# Mutating a nanobody against a DUF4276 domain-containing protein

The target was a DUF4276 domain-containing protein from Pseudomonadota.

Target sequence: MVKVGFIVEGDSEKVLIESAGFRKWASEQGIEICSPVINAKGGGNLLPHHIGPMLAQFERSQPQHIVILTDLEDAPNVEAVKTRVTTKHANLIFVAVKALEAWFLADTEAMQRWLKCTDFYESAPEQTPGMPWDWLKEVAKHHGARGPGTNKVIFAKKMCGALNYHFGRAAVHPACPSATAFHDGLRALVAPQS

Starting nanobody, numbered sequentially along the chain: QVQLVESGGGLVQPGGSLRLSCAASGFTLSDYDVNWYRQVPGQGLEWVTSIYDDGSTYYADSVKGRFTVSRDNPKSTVSLQMNSLKPEDTGVYYCMAFQWGPGVRFHWGQGTQVTVSS

Predicted complex (target, then binder):
């Protein structure tokens, strides 16, 4: 098992990485997720001068790799976000495009469970009108369903819990390359198998 | 074998100075970020300063203006100049070499005692 520590932008990302479904997927890849997953409490705390203090929190778990998961949000592109974090280690920085909620949109099964329907499919999770959180509200309205509420973390817990969100389904969505990049980037940390 | 060794600690009066050294053997220190932490009595590890492989430096607020970190890659050493020392700077100081990227490595030193006392 390859031990991977995570530093994430916020509580929704922490919910995903710590979820039973994600842990199971990671274990199947040969990845052990170090505890705790570190919540940076905002993208502004992922600058180089904030990383050093966070590294001491990994003393006990001794990860072999440290990975950053953050959101694009209003940044111009993924490379701009990665360069802001570090210029040398771009392969360990992953950016959800435009935000984590795009990855929820990319899991057709979990979305259909949330909407209580069998005909939902989001063709462009990364190219939603506006932010994907606001698009979730419009999607629910179109299906005559209740919206995602007002708290992104509660929604993330619902998706990763009772709605059985599975990262592997988001990663194979043909129009969600940021999820695919995270999937493939994590798998690349494990030595080639026999 | 990989080794990281601190030296230069000791007893000093308030307002005094010490220079700590962190010496690497068995690996290429120039590829590593180096962090200094201290174990303050009654507390866990506290981050003091970092020097990155590109030479950029960062300091905890409690030591800014008093401490200066530097690296000498040909000698495989990092130094921590500590000026205007206070009793609250007392503790065991550890250097940690960290390589971000494929095959993350944490190399910890054994620590060196700094005591600031009248």

All structures were modeled, so every contact and binding effect below is a prediction, not a measurement.

## F98R

Predicted binding to the target, given F98R, dropped. In the starting design, the first baseline, Phe98 of CDR3 rested against target Leu55 and Ile66. The variant could not be placed reliably on the target, plausibly because a charged arginine is costly to bury against aliphatic side chains.

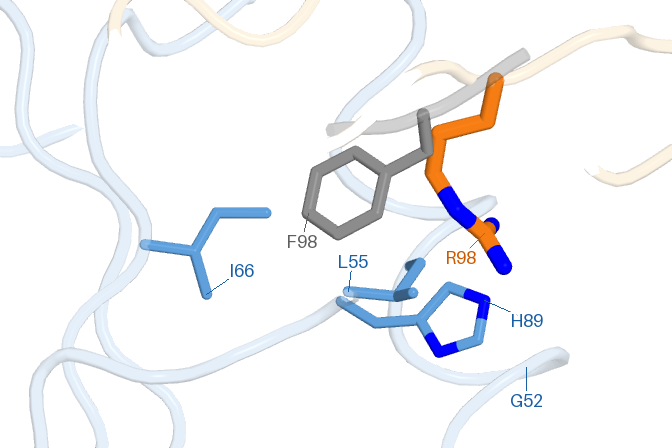
F98R, with the old side chain in gray, the new one in orange, and target Gly52, Leu55, Ile66 and His89 in blue. Throughout, dashed lines are the polar contacts of just the one model drawn; the text counts only contacts that most of the models share.

## D53R+P102V

For the binder carrying D53R+P102V, modeled association was disfavored relative to the baseline. Asp53 in CDR2 had formed a salt bridge with target Lys88, while Pro102 in CDR3 only grazed target His65 and Asn91. No dependable complex emerged. Arginine may have turned the attraction to lysine into repulsion, although neither mutation was tested alone.

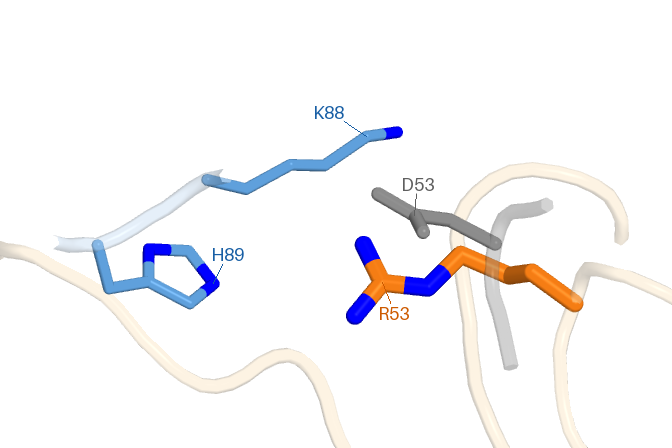
D53R beside target Lys88 and His89.

## Y58S+W100H

With Y58S+W100H, predicted binding worsened. Tyr58 in CDR2 had leaned on target His49. Trp100 in CDR3 had nestled among target Ile51, Ile66, Ile68, His89 and Leu92, its backbone hydrogen-bonded to that histidine. The variant's placement was uncertain. Both replacements were smaller and polar, so lost hydrophobic packing was a reasonable explanation for the pair.

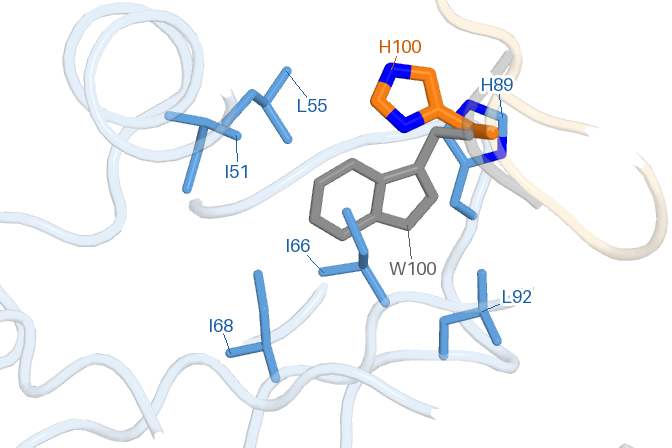
W100H laid onto the earlier design's pose, with target Ile51, Ile66, Ile68, His89 and Leu92.

## F98W

After F98W, the binder was predicted to hold the target more loosely than the baseline did. No trustworthy arrangement replaced the contacts of binder Phe98 with target Leu55 and Ile66. Tryptophan kept the aromatic character but added bulk, suggesting that size and shape mattered here too.

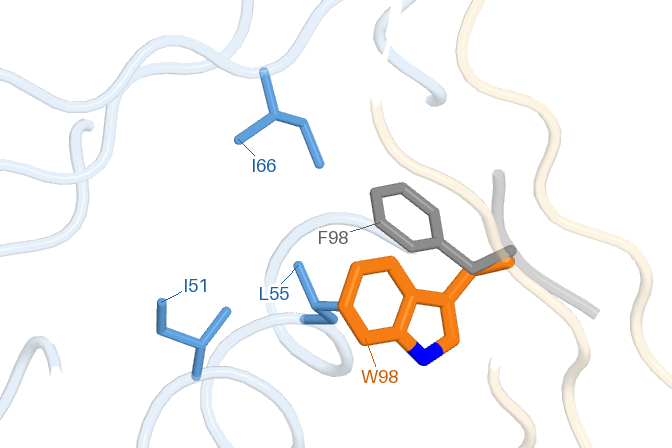
F98W beside target Ile51, Leu55 and Ile66.

## Y52T+D53Y

Computed affinity after Y52T+D53Y stood below that of the baseline. In CDR2, Tyr52 had hydrogen-bonded to the backbone of target Pro48, and Asp53 had paired with target Lys88. The new contacts could not be assigned. A neutral tyrosine could not keep the salt bridge, and threonine may have been too short for the hydrogen bond.

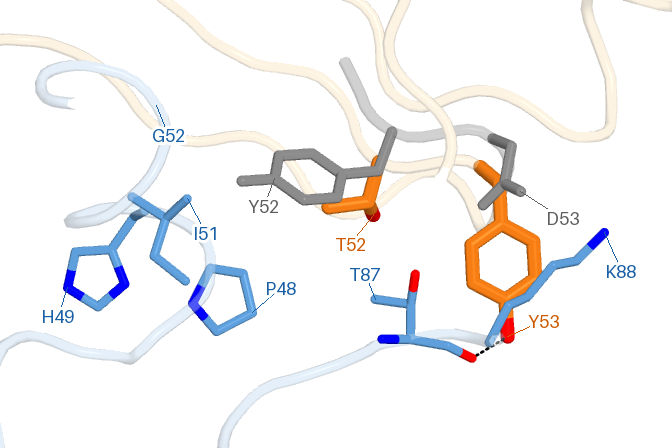
Y52T+D53Y near target Pro48, His49, Thr87 and Lys88.

## G103D

G103D was predicted to be neutral for binding, and the baseline was kept. Like glycine before it, Asp103 in CDR3 only brushed target Gln64 and His65, so its charge had no firm partner. Binder Trp100 gained a hydrogen bond to the backbone of target Ile66 and contact with target Thr86, without evident benefit.

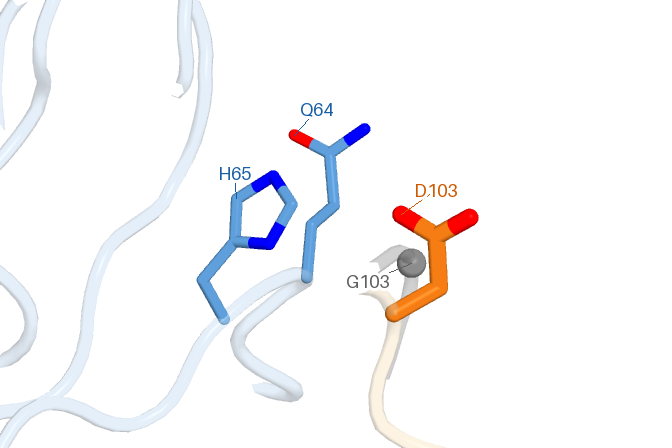
G103D beside target Gln64 and His65.

## G103N+V104Q

Modeled binding, given G103N+V104Q, fell. Binder Gly103 had made little contact, but neighboring Val104 lay against target Gln64 and His65 and shared a backbone-to-backbone hydrogen bond with that glutamine. The variant found no well-defined position. Valine favors an extended backbone, so its loss may have disturbed this pairing, though the asparagine could also have contributed.

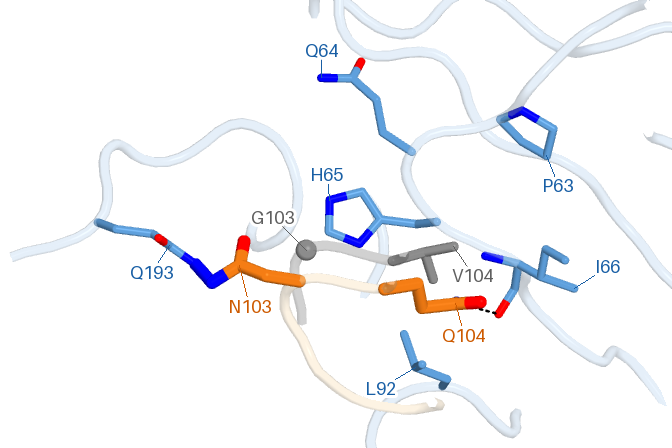
G103N+V104Q near target Pro63, Gln64, His65 and Ile66.

## F106M

For the binder carrying F106M, predicted association was favored over the baseline, and the mutation was carried forward. Phe106 in CDR3 had contacted target Pro63 and Ile66, whereas Met106 reached Phe58 in a target helix. A flexible hydrophobic chain may have fitted there better than a rigid ring.

The backbone of binder Gly103 also gained a hydrogen bond to target His65. Binder Trp100 added the same contacts with target Ile66 and Thr86 seen with the neutral G103D, so those alone were unlikely to explain the gain.

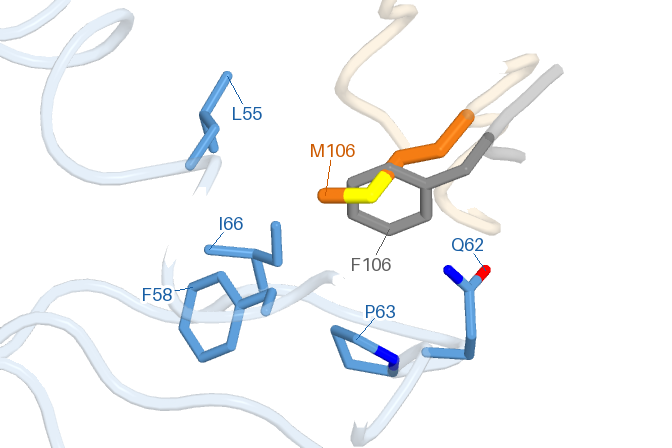
F106M among target Leu55, Phe58, Pro63 and Ile66.

## G103I

With G103I, predicted binding improved greatly, and the baseline became G103I+F106M. Binder Ile103 only skimmed target Gln64 and His65, and the backbone hydrogen bond to that histidine passed from binder residue 103 to Pro102. These contacts did not explain so large a gain. One possibility was that a β-branched residue in place of flexible glycine held CDR3 nearer its bound shape.

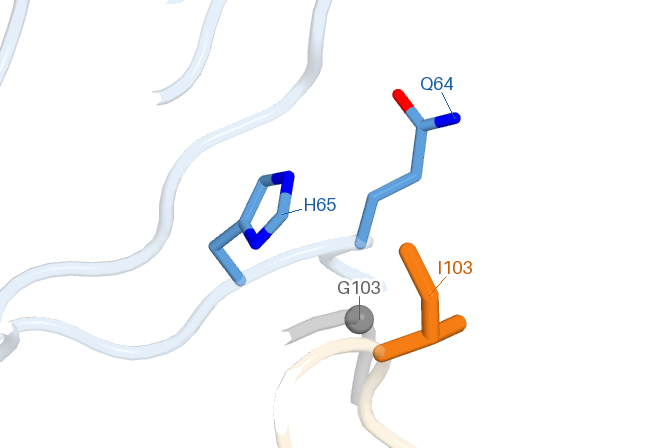
G103I beside target Gln64 and His65.

## D54G+P102Q

After D54G+P102Q, the binder was expected to hold on about as tightly as the baseline, which was retained. Position 54 in CDR2 had no lasting target contact either way. Binder Gln102 kept proline's hydrogen bond to target His65, as a backbone interaction would allow. Binder Tyr52, by now hydrogen-bonded to the backbone of target His49, traded that bond for packing against target Pro48.

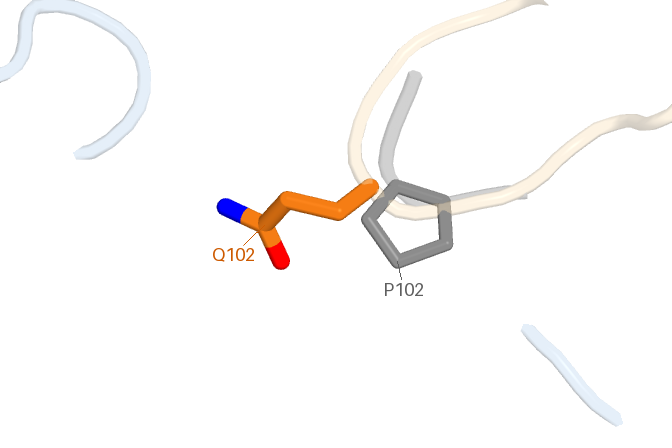
P102Q, with no target residue close enough to be drawn.

## W100L+I103G

Predicted affinity after W100L+I103G stood far below that of the baseline. Binder Trp100 had touched target Ile66, Ile68, Thr86, His89, Leu92 and Ile93 and hydrogen-bonded to the Ile66 backbone. The variant gave no reliable complex. Leucine offered less surface and no side-chain donor, but I103G also undid a large gain, so the cost of W100L itself remained unknown.

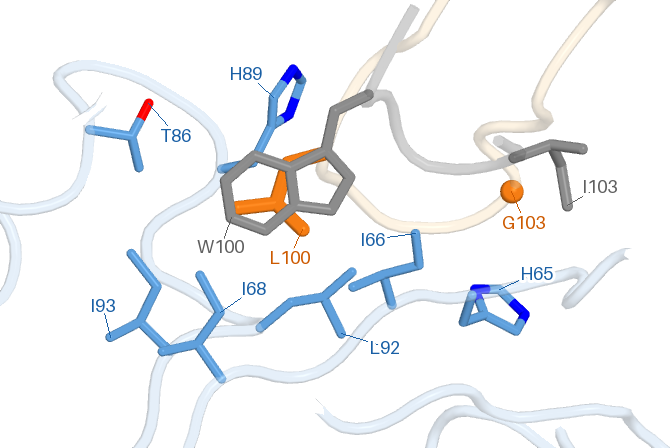
W100L+I103G among target His65, Ile66, Ile68, His89, Leu92 and Ile93.

## M106N

M106N was predicted to be strongly detrimental to binding relative to the baseline. Binder Met106 had lain across Leu55 and Phe58 of the target helix, and with asparagine the binding mode became unclear. A short polar amide probably could neither cover that nonpolar surface nor find hydrogen-bond partners on it.

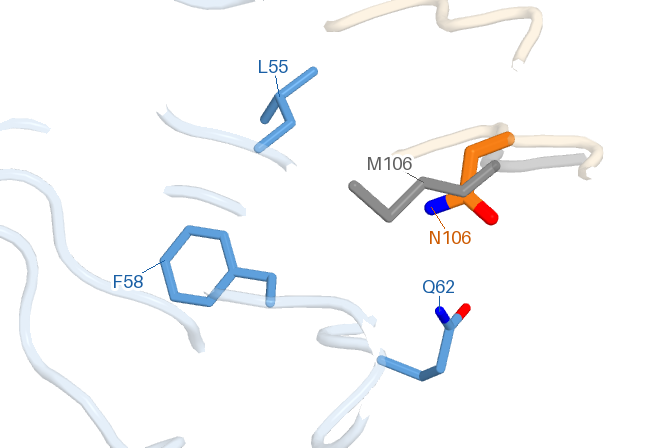
M106N beside target Leu55, Phe58 and Gln62.

## Y52E+S56T

Computed binding, given Y52E+S56T, dropped. Binder Tyr52 had rested on target His49 and hydrogen-bonded to its backbone, whereas Glu52 merely grazed target Pro48. Position 56 in CDR2 made no persistent contact as serine or threonine. The lost tyrosine interactions were the likelier cause, although this variant did not isolate them.

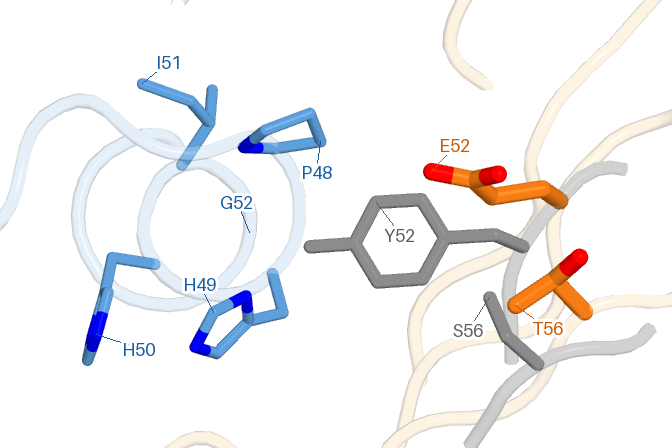
Y52E+S56T near target Pro48, His49 and His50.

## F98D

For the binder carrying F98D, modeled association was heavily disfavored relative to the baseline. Binder Phe98 had still covered target Leu55 and Ile66, and the variant had no convincing placement. Aspartate removed the ring and presumably brought a strongly hydrated charge to a surface with nothing to offset it.

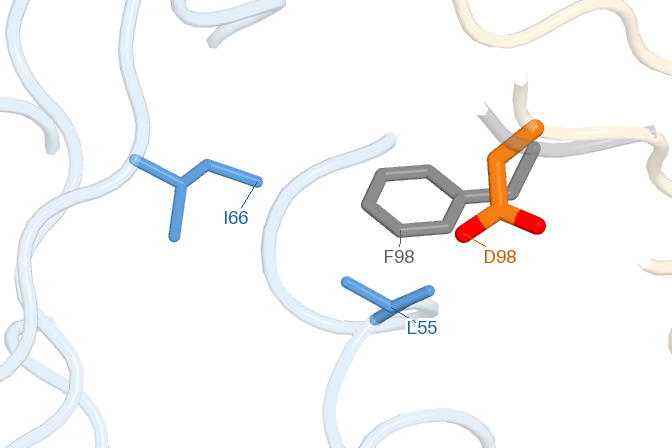
F98D laid onto the earlier design's pose, with target Leu55 and Ile66.

## Y52H

With Y52H, predicted binding held, and the baseline stayed unchanged. Binder His52 made only glancing contact with target Pro48 and His49, giving up tyrosine's packing and hydrogen bond at the latter. That bond therefore appeared dispensable, at least with a compact aromatic ring in this position.

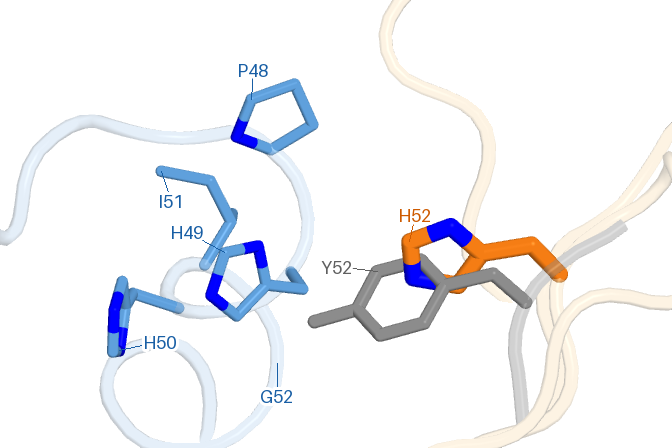
Y52H near target Pro48, His49 and His50.

## Y52W

After Y52W, the modeled binder held the target more loosely than the baseline did. Binder Trp52 settled against target Pro48 instead of His49. Framework Trp47 gained contact with target Gly52, while binder Met106 lost target Phe58. Since histidine had given up the same hydrogen bond at no cost, the bulkier ring may have hurt by shifting the binder.

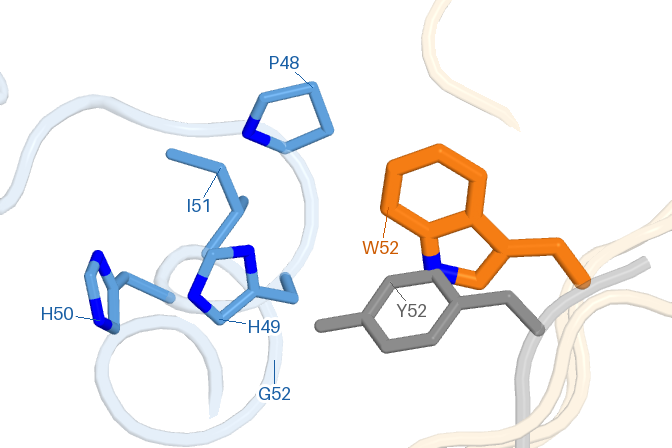
Y52W near target Pro48, His49 and Gly52.

## F98P

Expected affinity after F98P stood far below that of the baseline. The variant's contacts could not be established. Proline probably could not span target Leu55 and Ile66 as binder Phe98 had, and its constrained backbone may also have distorted CDR3.

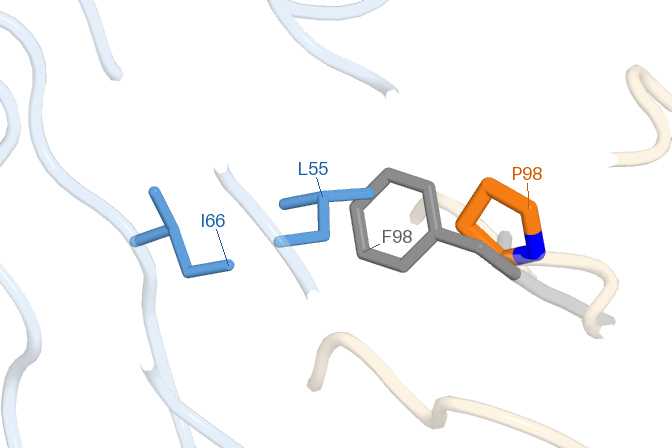
F98P beside target Leu55 and Ile66.

## S56T+Y58R

S56T+Y58R was predicted to be beneficial for binding, and both mutations joined the baseline. Binder Tyr58 had simply leaned on target His49. Arg58 kept that contact, hydrogen-bonded to the same residue's backbone and reached target His50, plausibly because its long side chain ends in hydrogen-bond donors.

Binder Thr56 now also touched target His49, binder Asp54 hydrogen-bonded to it, and binder Phe98 gained contact with target Ile51. S56T had made no steady contact alongside Y52E, but neither present mutation was tested alone, so the credit went to the pair.

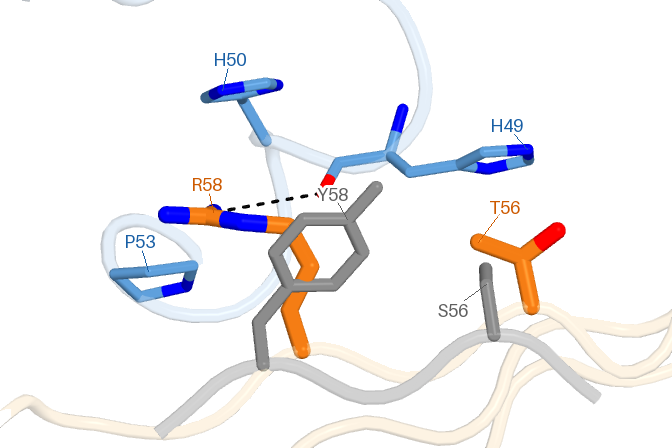
S56T+Y58R beside target His49, His50 and Pro53.

## S56T+Y58R+G103I+F106M

The best design carried these four mutations. It was predicted to bind far better than the starting nanobody, with a confidently modeled interface.

Final sequence: QVQLVESGGGLVQPGGSLRLSCAASGFTLSDYDVNWYRQVPGQGLEWVTSIYDDGTTRYADSVKGRFTVSRDNPKSTVSLQMNSLKPEDTGVYYCMAFQWGPIVRMHWGQGTQVTVSS

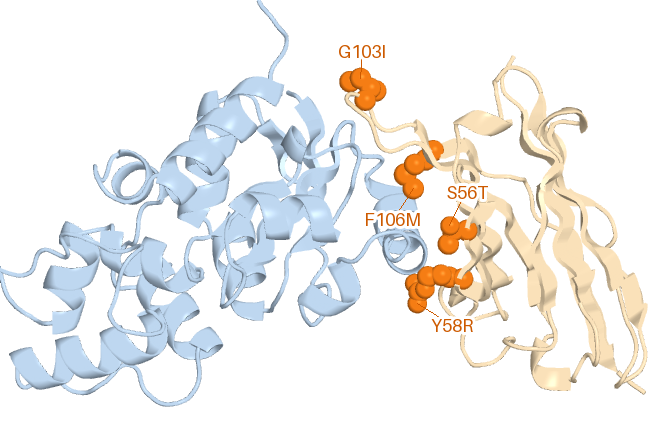
The whole final complex, with the target in pale blue, the binder in pale orange, and side chains that differ from the start as orange spheres.

## What this target wants from a binder

The predictions favored a hydrophobic CDR3 over the target's nonpolar helix and strand residues. Binder Phe98 covered target Ile51, Leu55 and Ile66, while binder Trp100 spread across target Ile66, Ile68, His89, Leu92 and their neighbors. At binder position 106, flexible, nonpolar methionine suited target Leu55 and Phe58. The backbones of binder Pro102 and Val104 bonded to target His65 and Gln64, respectively. Between them, isoleucine was strongly preferred to glycine at binder position 103, perhaps for loop shape.

In CDR2, the predictions favored Thr56 and Arg58 together around target His49, tyrosine or histidine at binder position 52, and designs that kept acidic Asp53 opposite target Lys88. Binder Tyr37, Leu45, Trp47, Met96 and Trp108 lined the target helix from Gly52 to Glu59 but were never varied.

The models argued against charge, proline or extra bulk at binder position 98, a short polar residue at 106, and tryptophan at 52. Replacing binder Asp53, Trp100 or Val104, or putting glutamate at 52, also accompanied weaker predicted binding, though each was tested only alongside another mutation.